Interviewer: The target is a DUF1090 domain-containing protein from Bordetella: MRRITLASFVLGSALASSTALAQESPLRGCAAKKQSIERELTHAREHGNSNRVRGLEKALAAAQDCDDASLQRERQEKVRDAEKKVKEREEELAEEKAEGKRKDIQKAERKLKEAQDELAAARADVHR

The starting binder is a nanobody: QVQLVESGGGLVQAGGSLRLSCTASGYIDSISILAWYRQAPGKERELVAAITSFGDAKYADSVKGRFTISRDNTKNTVSLQMDSLKPEDTAVYYCNALVIGYSRGDIRNFWGQGTQVTVSS

The two are predicted to dock like this:
């Protein structure tokens, strides 16, 4: 009896239920990157996408060399690069505002928004 | 939403000084460029000065050396120190804020109601 294991119960039930989520923490860093590649590879194999399978197999092999300290440095460098781009786009927009041409101002505004979106994405990556 | 409130306008003699201030309030996602524009009667609105979120300032040629823009990001305030004022500086001065939201393509300009600056000879 191992009811406490309760097996059973369970388990299934949804058993199970509580078990699956309660016992797993989200992976982070290199482990999460490998997990993501493995999930995509499983999906690509199920759908017979042989070109994508080859690409993902290469990515998984490269991910075996993944080192969490190096990954974090790369992610932080991407944040710094994105911050520099935002600064450049803001400077360009200030220059266009001095010229006063509406269409050029609007174009510079769109480029600034794009740079800000890239920065937000890069910052989010630091925590994955 | 964001509201911009200007202050500091008024009547001043040529050669005098004024300091304009503008405070942004409300729900503010991210302020990028803050700027002062002006519009004299019969003329188009023109940029006077802009300041980036990194503190870089740009000035119209007509005000370089006489006007100084500054910002305080902790108070969401932009100021314009106007020295050596000339009658040609007479205009309504408008605060402008470029606000960047979270959603894709969400970039909005907000304007204050304007403050009158009159420089008499």
């Amino acid at each position: 009896m191992r009811r406490i294991t309760l097996a059973s119960f369970v388990l299934g039930s949804a058993l199970a239920s509580s078990t699956a989520l309660a016992q797993e923490s989200p992976l982070r860093g290199c482990a999460a990157k490998k997990q993501s590649i493995e999930r995509e590879l499983t999906h690509a194999r199920e759908h017979g996408n042989s070109n994508r399978v080859r690409g993902l197999e290469k990515a998984l092999a490269a991910a075996q060399d993944c080192d969490d300290a190096s990954l974090q440095r790369e992610r932080q460098e991407k944040v710094r690069d994105a911050e520099k781009k935002v600064k450049e786009r803001e400077e360009e927009l200030a220059e266009e505002k001095a010229e006063g041409k509406r269409k050029d101002i609007q174009k510079a505004e769109r480029k600034l928004k794009e740079a800000q979106d890239e920065l937000a994405a890069a910052r989010a990556d630091v925590h994955r | 939403q964001v509201q911009l409130v200007e202050s500091g306008g008024g009547l001043v003699q040529a050669g005098g000084s004024l300091r304009l201030s503008c405070t942004a309030s409300g729900y503010i996602d991210s302020i990028s460029i803050l700027a002062w524009y002006r519009q004299a009667p019969g003329k188009e609105r023109e940029l006077v000065a802009a300041i980036t979120s990194f503190g870089d300032a740009k000035y119209a040629d007509s005000v370089k050396g006489r006007f100084t823009i500054s910002r305080d990001n902790t108070k969401n305030t932009v100021s314009l120190q106007m020295d050596s004022l000339k009658p040609e500086d007479t205009a309504v001065y408008y605060c402008n804020a470029l606000v960047i939201g979270y959603s894709r393509g969400d970039i909005r300009n907000f304007w204050g109601q304007g403050t009158q600056v009159t420089v008499s000879s």

How does it sit?

Designer: All structures and outcomes here are computed predictions, with no binding measurements behind them. Numbering runs sequentially along each chain, without an antibody scheme. The nanobody lies against a charged, helical surface. Its S32 in CDR1 and S53 in CDR2 hydrogen-bond to target E90, with I33 packed alongside, while CDR3 reaches target E109, L112, K113 and Q116.

Interviewer: Binder I33 touches target E90, L93, A94 and K97, L98 meets target E109, and I100 meets target L112, K113 and Q116. What's the verdict on I33R, L98F and I100P?

Designer: Unfavourable, with weaker predicted binding. No reliable pose emerges, so contacts cannot explain it.

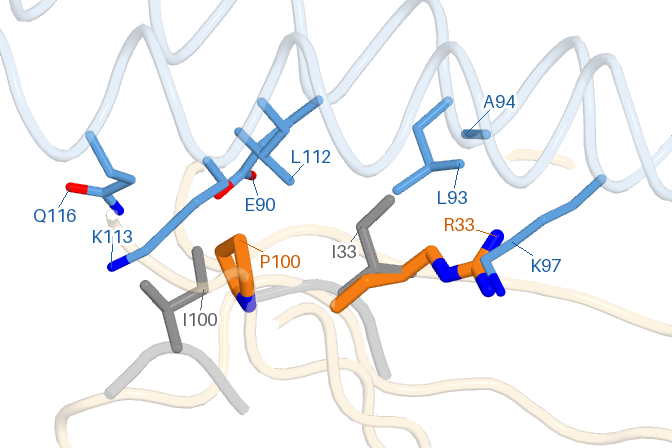
I33R and I100P overlaid on the parent's pose, with old side chains gray, new ones orange, and target residues, including L93, K97 and L112, blue. Throughout, dashed lines are the polar contacts of just the one model drawn; the text follows the consensus of the predictions, so the two can differ.

Interviewer: Binder S53 bonds to target E90, and I107 rests against target E109 and K113. Is S53T with I107F expected to enhance or reduce affinity?

Designer: Expected to reduce it. The variant cannot be placed confidently, leaving the cause open.

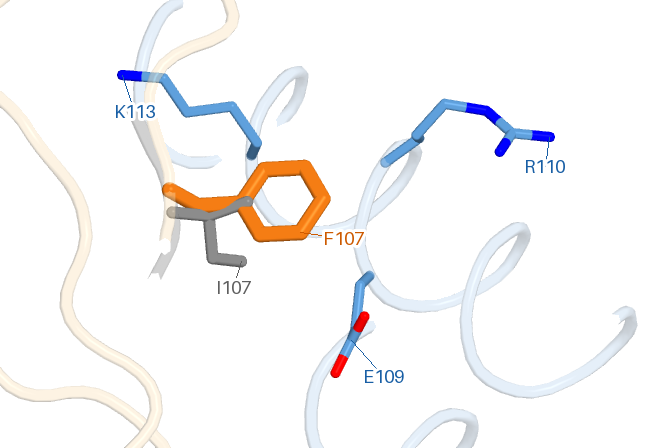
I107F with target E109, R110 and K113.

Interviewer: Binder D56 sits near the like-charged target E91, and N109 hydrogen-bonds to target E109. How do D56K and N109D alter the interaction?

Designer: The predicted interaction is greatly enhanced, and this variant becomes the parent. K56 packs against target E91 and forms a salt bridge, while D109 faces an acid in target E109. Turning repulsion into attraction at 56 plausibly outweighs that cost, though neither substitution is tested alone.

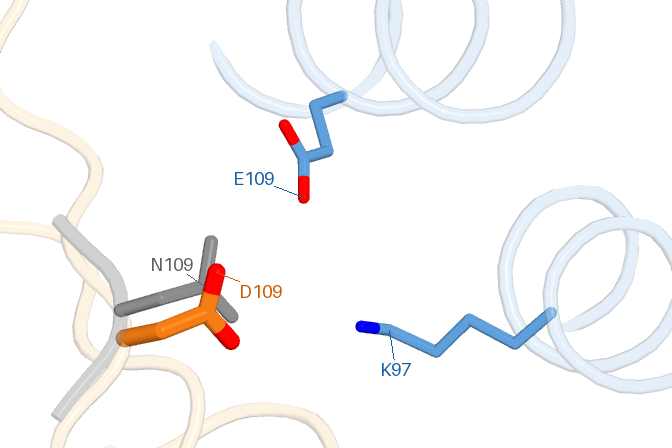
N109D with target K97 and E109.

Interviewer: Binder F54 now lies against target K87 and E90, and I107 against target E109. Up, down or flat after F54S and I107R?

Designer: Predicted binding goes down. S54 only grazes the target, and R107 finds no stable partner. Lost packing may contribute.

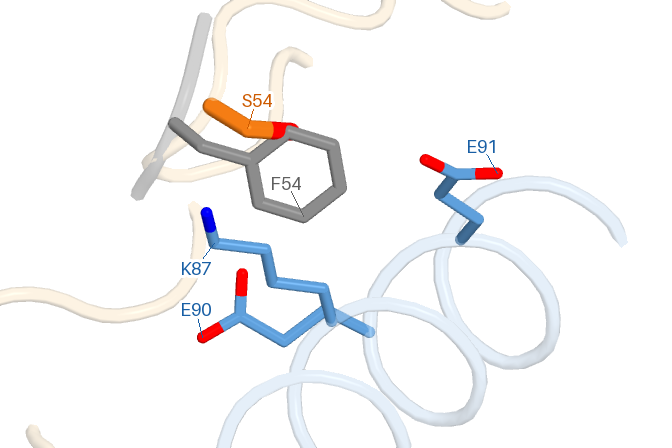
F54S with target K87, E90 and E91.

Interviewer: Binder K58 touches target A94 and salt-bridges to E95, D106 brushes target K113, and I107 meets target E109. Do K58R, D106E and I107R weaken or strengthen the grip?

Designer: They weaken the modelled grip. R58 keeps the bridge, but E106 and R107 make no lasting contact. Binder S32 also trades its bond with target E90 for one with Q116, which may matter.

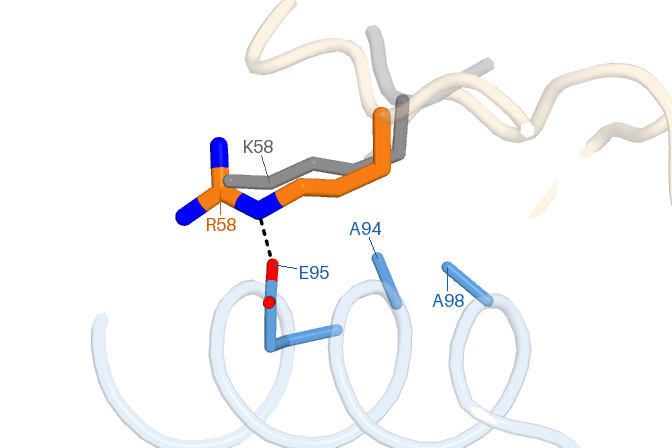
K58R with target A94, E95 and A98.

Interviewer: Binder F54 covers target K87 and E90, L98 skims target L93, E109 and L112, and Y102 has no regular partner. Good or bad: F54I, L98G and Y102L?

Designer: Very bad for predicted binding. I54 retains only target K87, and neither G98 nor L102 engages. Glycine might loosen CDR3, but the contacts alone don't explain so large a drop.

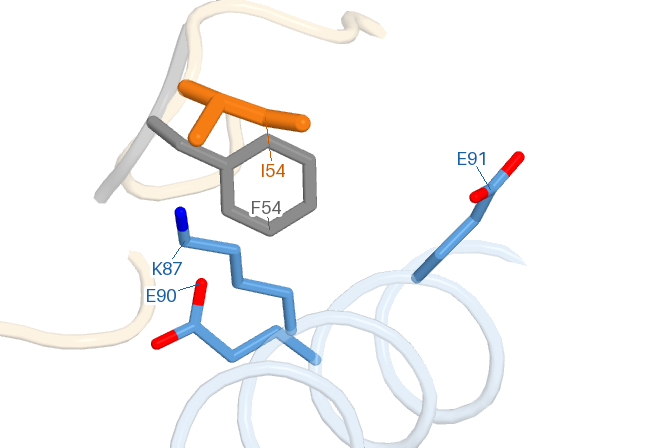
F54I with target K87, E90 and E91.

Interviewer: Binder N96 just reaches target K97, while I100 leans on target L112 and Q116. What's the verdict on N96W with I100F?

Designer: Unfavourable: computed binding weakens. W96 packs against target K97 and F100 keeps both partners, but binder I107 leaves target E109. The larger rings may displace the loop.

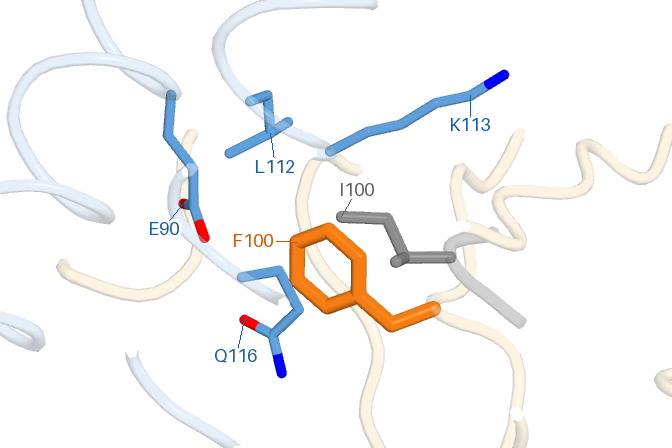
I100F with target E90, L112, K113 and Q116.

Interviewer: Binder I28 has no stable contact, I33 sits on target L93, A94 and K97, and S53 bonds to target E90. Should I28E, I33W and S53L enhance or reduce affinity?

Designer: They are expected to reduce it sharply, with no dependable pose. Leucine lacks serine's hydrogen-bonding hydroxyl and tryptophan may crowd the helix, but both explanations are inferences.

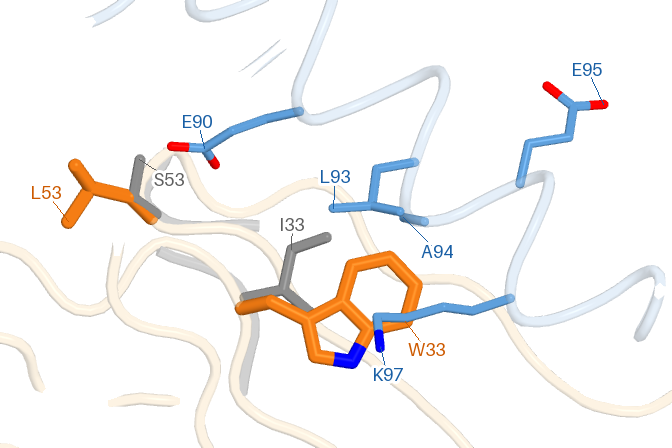
I33W and S53L overlaid on the parent's pose beside target E90, L93, A94 and K97.

Interviewer: Binder F54 contacts target K87 and E90, and K58 contacts target A94 and E95. How do F54S and K58R alter the interaction?

Designer: They leave the predicted interaction about the same, and the parent stays. S54 merely brushes target E91, while R58 preserves the bridge to target E95. The ring at 54 appears dispensable here.

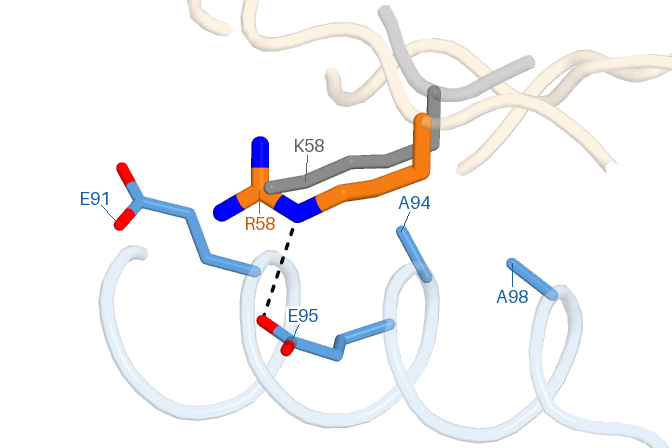
K58R with target E91, A94, E95 and A98.

Interviewer: Binder K58 pairs with target E95, and I107 touches target E109. Up, down or flat after K58R with I107R?

Designer: Far down, in the prediction. Yet the arginines form salt bridges, R58 with target E95 and R107 with target E109. Binder S32 again loses target E90, so perhaps the new pairing comes at the expense of the fit elsewhere.

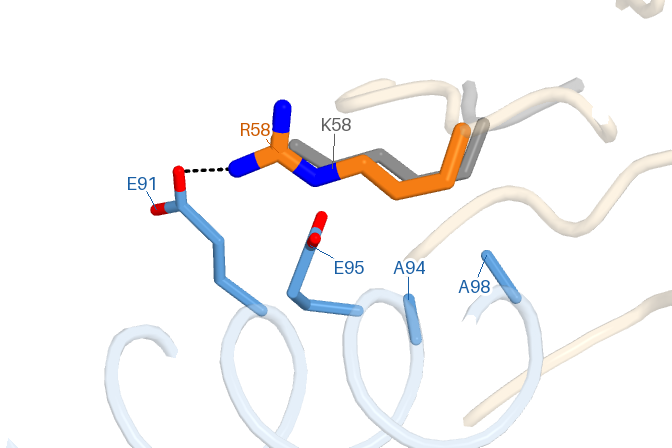
K58R beside target E91, A94, E95 and A98.

Interviewer: Binder Y27 lacks a steady partner, I33 meets target L93, A94 and K97, and G105 grazes target K113. Good or bad: Y27D, I33F and G105S?

Designer: Very bad for modelled binding. F33 keeps those neighbours, while D27 and S105 hold nothing. Binder S32 switches from target E90 to Q116, possibly nudged by the adjacent ring.

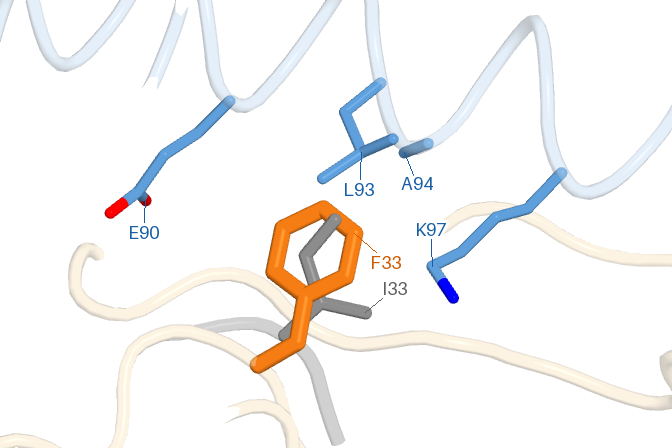
I33F with target E90, L93, A94 and K97.

Interviewer: Binder F54 rests on target K87 and E90, and K58 on target A94 with its bridge to E95. What's the verdict on F54A and K58F?

Designer: Neutral. Predicted binding is essentially unchanged, so the parent stays. The pose shifts, A54 scarcely reaches target E90, and F58 lies across target E91, A94 and E95. That packing may offset the lost bridge.

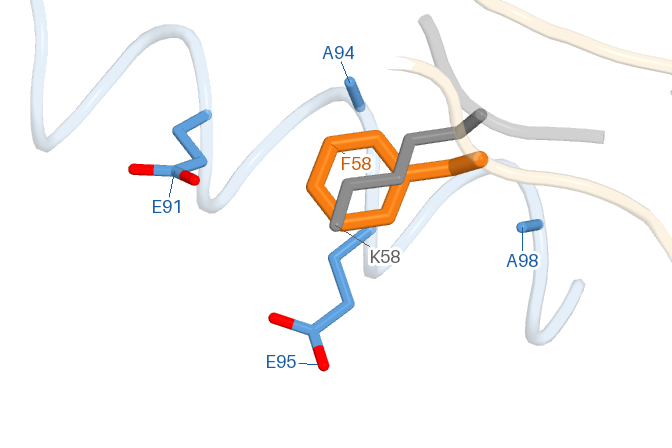
K58F with target E91, A94, E95 and A98.

Interviewer: Binder F54 meets target K87 and E90, N96 skims target K97, and I100 touches target L112 and Q116. Are F54A, N96T and I100S expected to enhance or reduce affinity?

Designer: Expected to reduce it. A54 and T96 disengage, and S100 hydrogen-bonds to target Q116. That bond may not repay the lost hydrophobic packing in this pose.

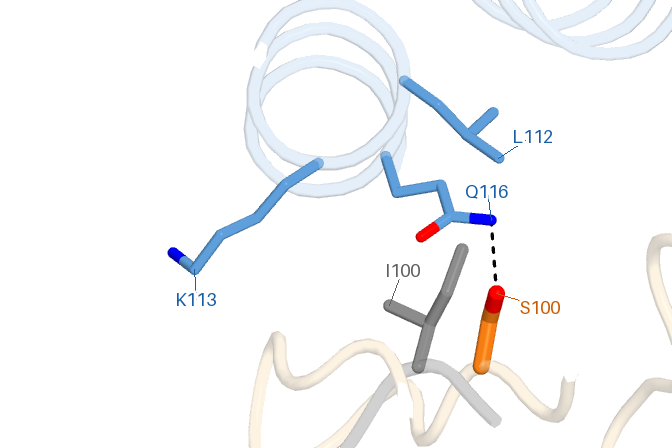
I100S with target L112, K113 and Q116.

Interviewer: Binder L34 makes no stable contact, F54 meets target K87 and E90, and I107 meets target E109. How do L34M, F54S and I107R alter the interaction?

Designer: The predicted interaction is enhanced, making this the parent. In a shifted pose, S54 touches target K87. R107 salt-bridges to target D117, hydrogen-bonds to Q116 and packs along K113 despite their like charges. Binder S32 bonds to both target E90 and Q116, while I100 loses its packing. The same variant without L34M fares worse, so methionine matters in this combination. It has no steady target contact, and may act by reshaping the binder.

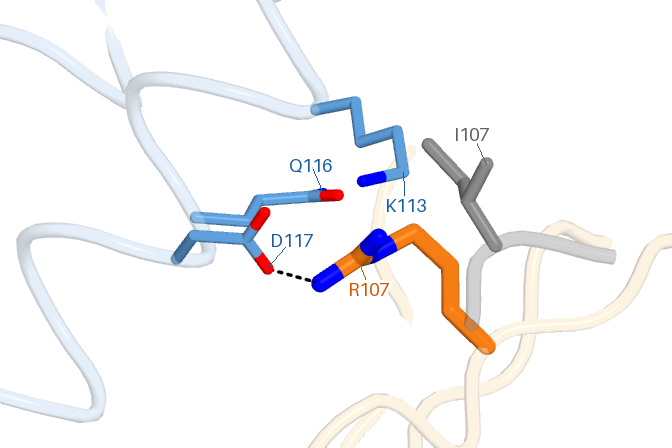
I107R with target K113, Q116 and D117, with the earlier binder overlaid on the new pose.

Interviewer: Binder T52 now touches target E90 and E91, S54 meets target K87, and K58 holds target A94 and E95. Do T52K, S54N and K58Y weaken or strengthen the grip?

Designer: They greatly weaken the predicted grip. No trustworthy pose remains, so crowding by the long lysine at 52 is only a guess.

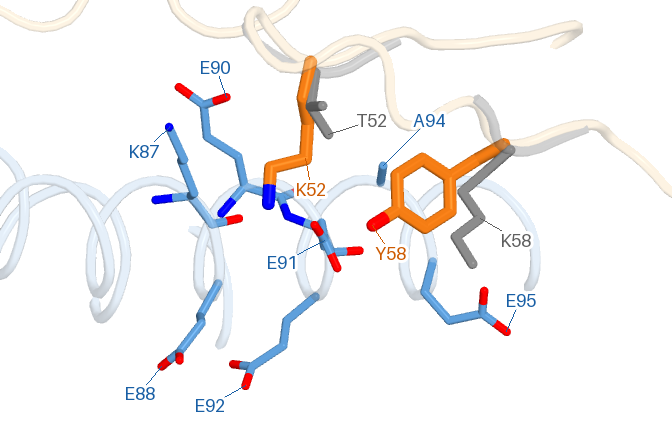
K58Y and T52K overlaid on the parent's pose near target E90, E91, A94 and E95.

Interviewer: Binder S32 bonds to target E90 and Q116, I33 covers target E90, L93 and A94, and S54 touches target K87. Good or bad: S32F, I33T and S54G?

Designer: Very bad for predicted binding, and the placement is uncertain. Losing the hydroxyl at 32 and hydrophobic surface at 33 could both hurt.

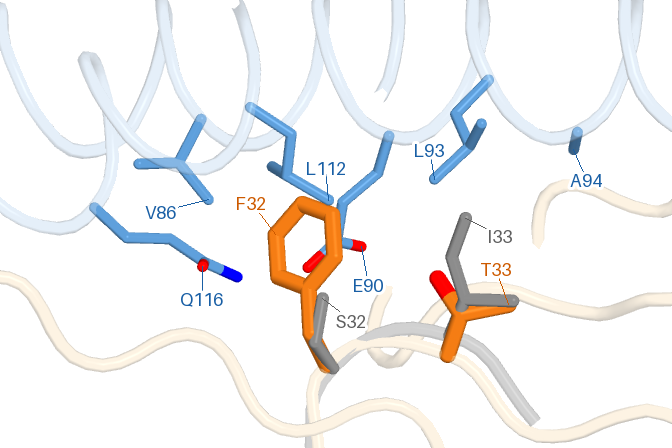
S32F and I33T overlaid on the parent's pose near target E90, L93, A94 and Q116.

Interviewer: Which design comes out best?

Designer: The one carrying L34M, F54S, D56K, I107R and N109D. It is predicted to bind far better than the start, with moderate confidence in its interface: QVQLVESGGGLVQAGGSLRLSCTASGYIDSISIMAWYRQAPGKERELVAAITSSGKAKYADSVKGRFTISRDNTKNTVSLQMDSLKPEDTAVYYCNALVIGYSRGDRRDFWGQGTQVTVSS

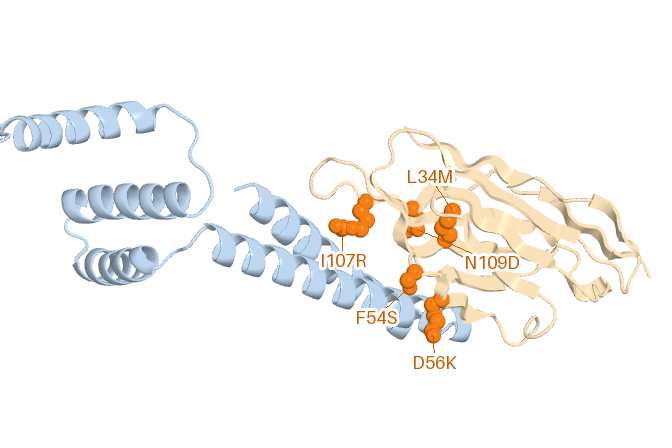
The final complex, with the target pale blue, the binder pale orange and the substituted side chains as orange spheres.

Interviewer: What does this target want from a binder?

Designer: The predictions favour small hydroxyl side chains at binder 32 and 53 for target E90, compact T52 beside them, and isoleucine at 33 against target L93 and A94. Framework Y37 and L47 support this at target K97. They favour lysine at 56 facing target E91, and a side chain at 58 that bridges to or packs against target E95. Position 54 can be small. Arginine at 107 appears in an improvement only alongside M34 and S54, where it reaches target Q116 and D117.

They disfavour an acid facing target E91, added bulk at binder 32, 33, 52 or 53, and losing the bond between binder S32 and target E90. Because the substitutions come in groups, these preferences remain inferences.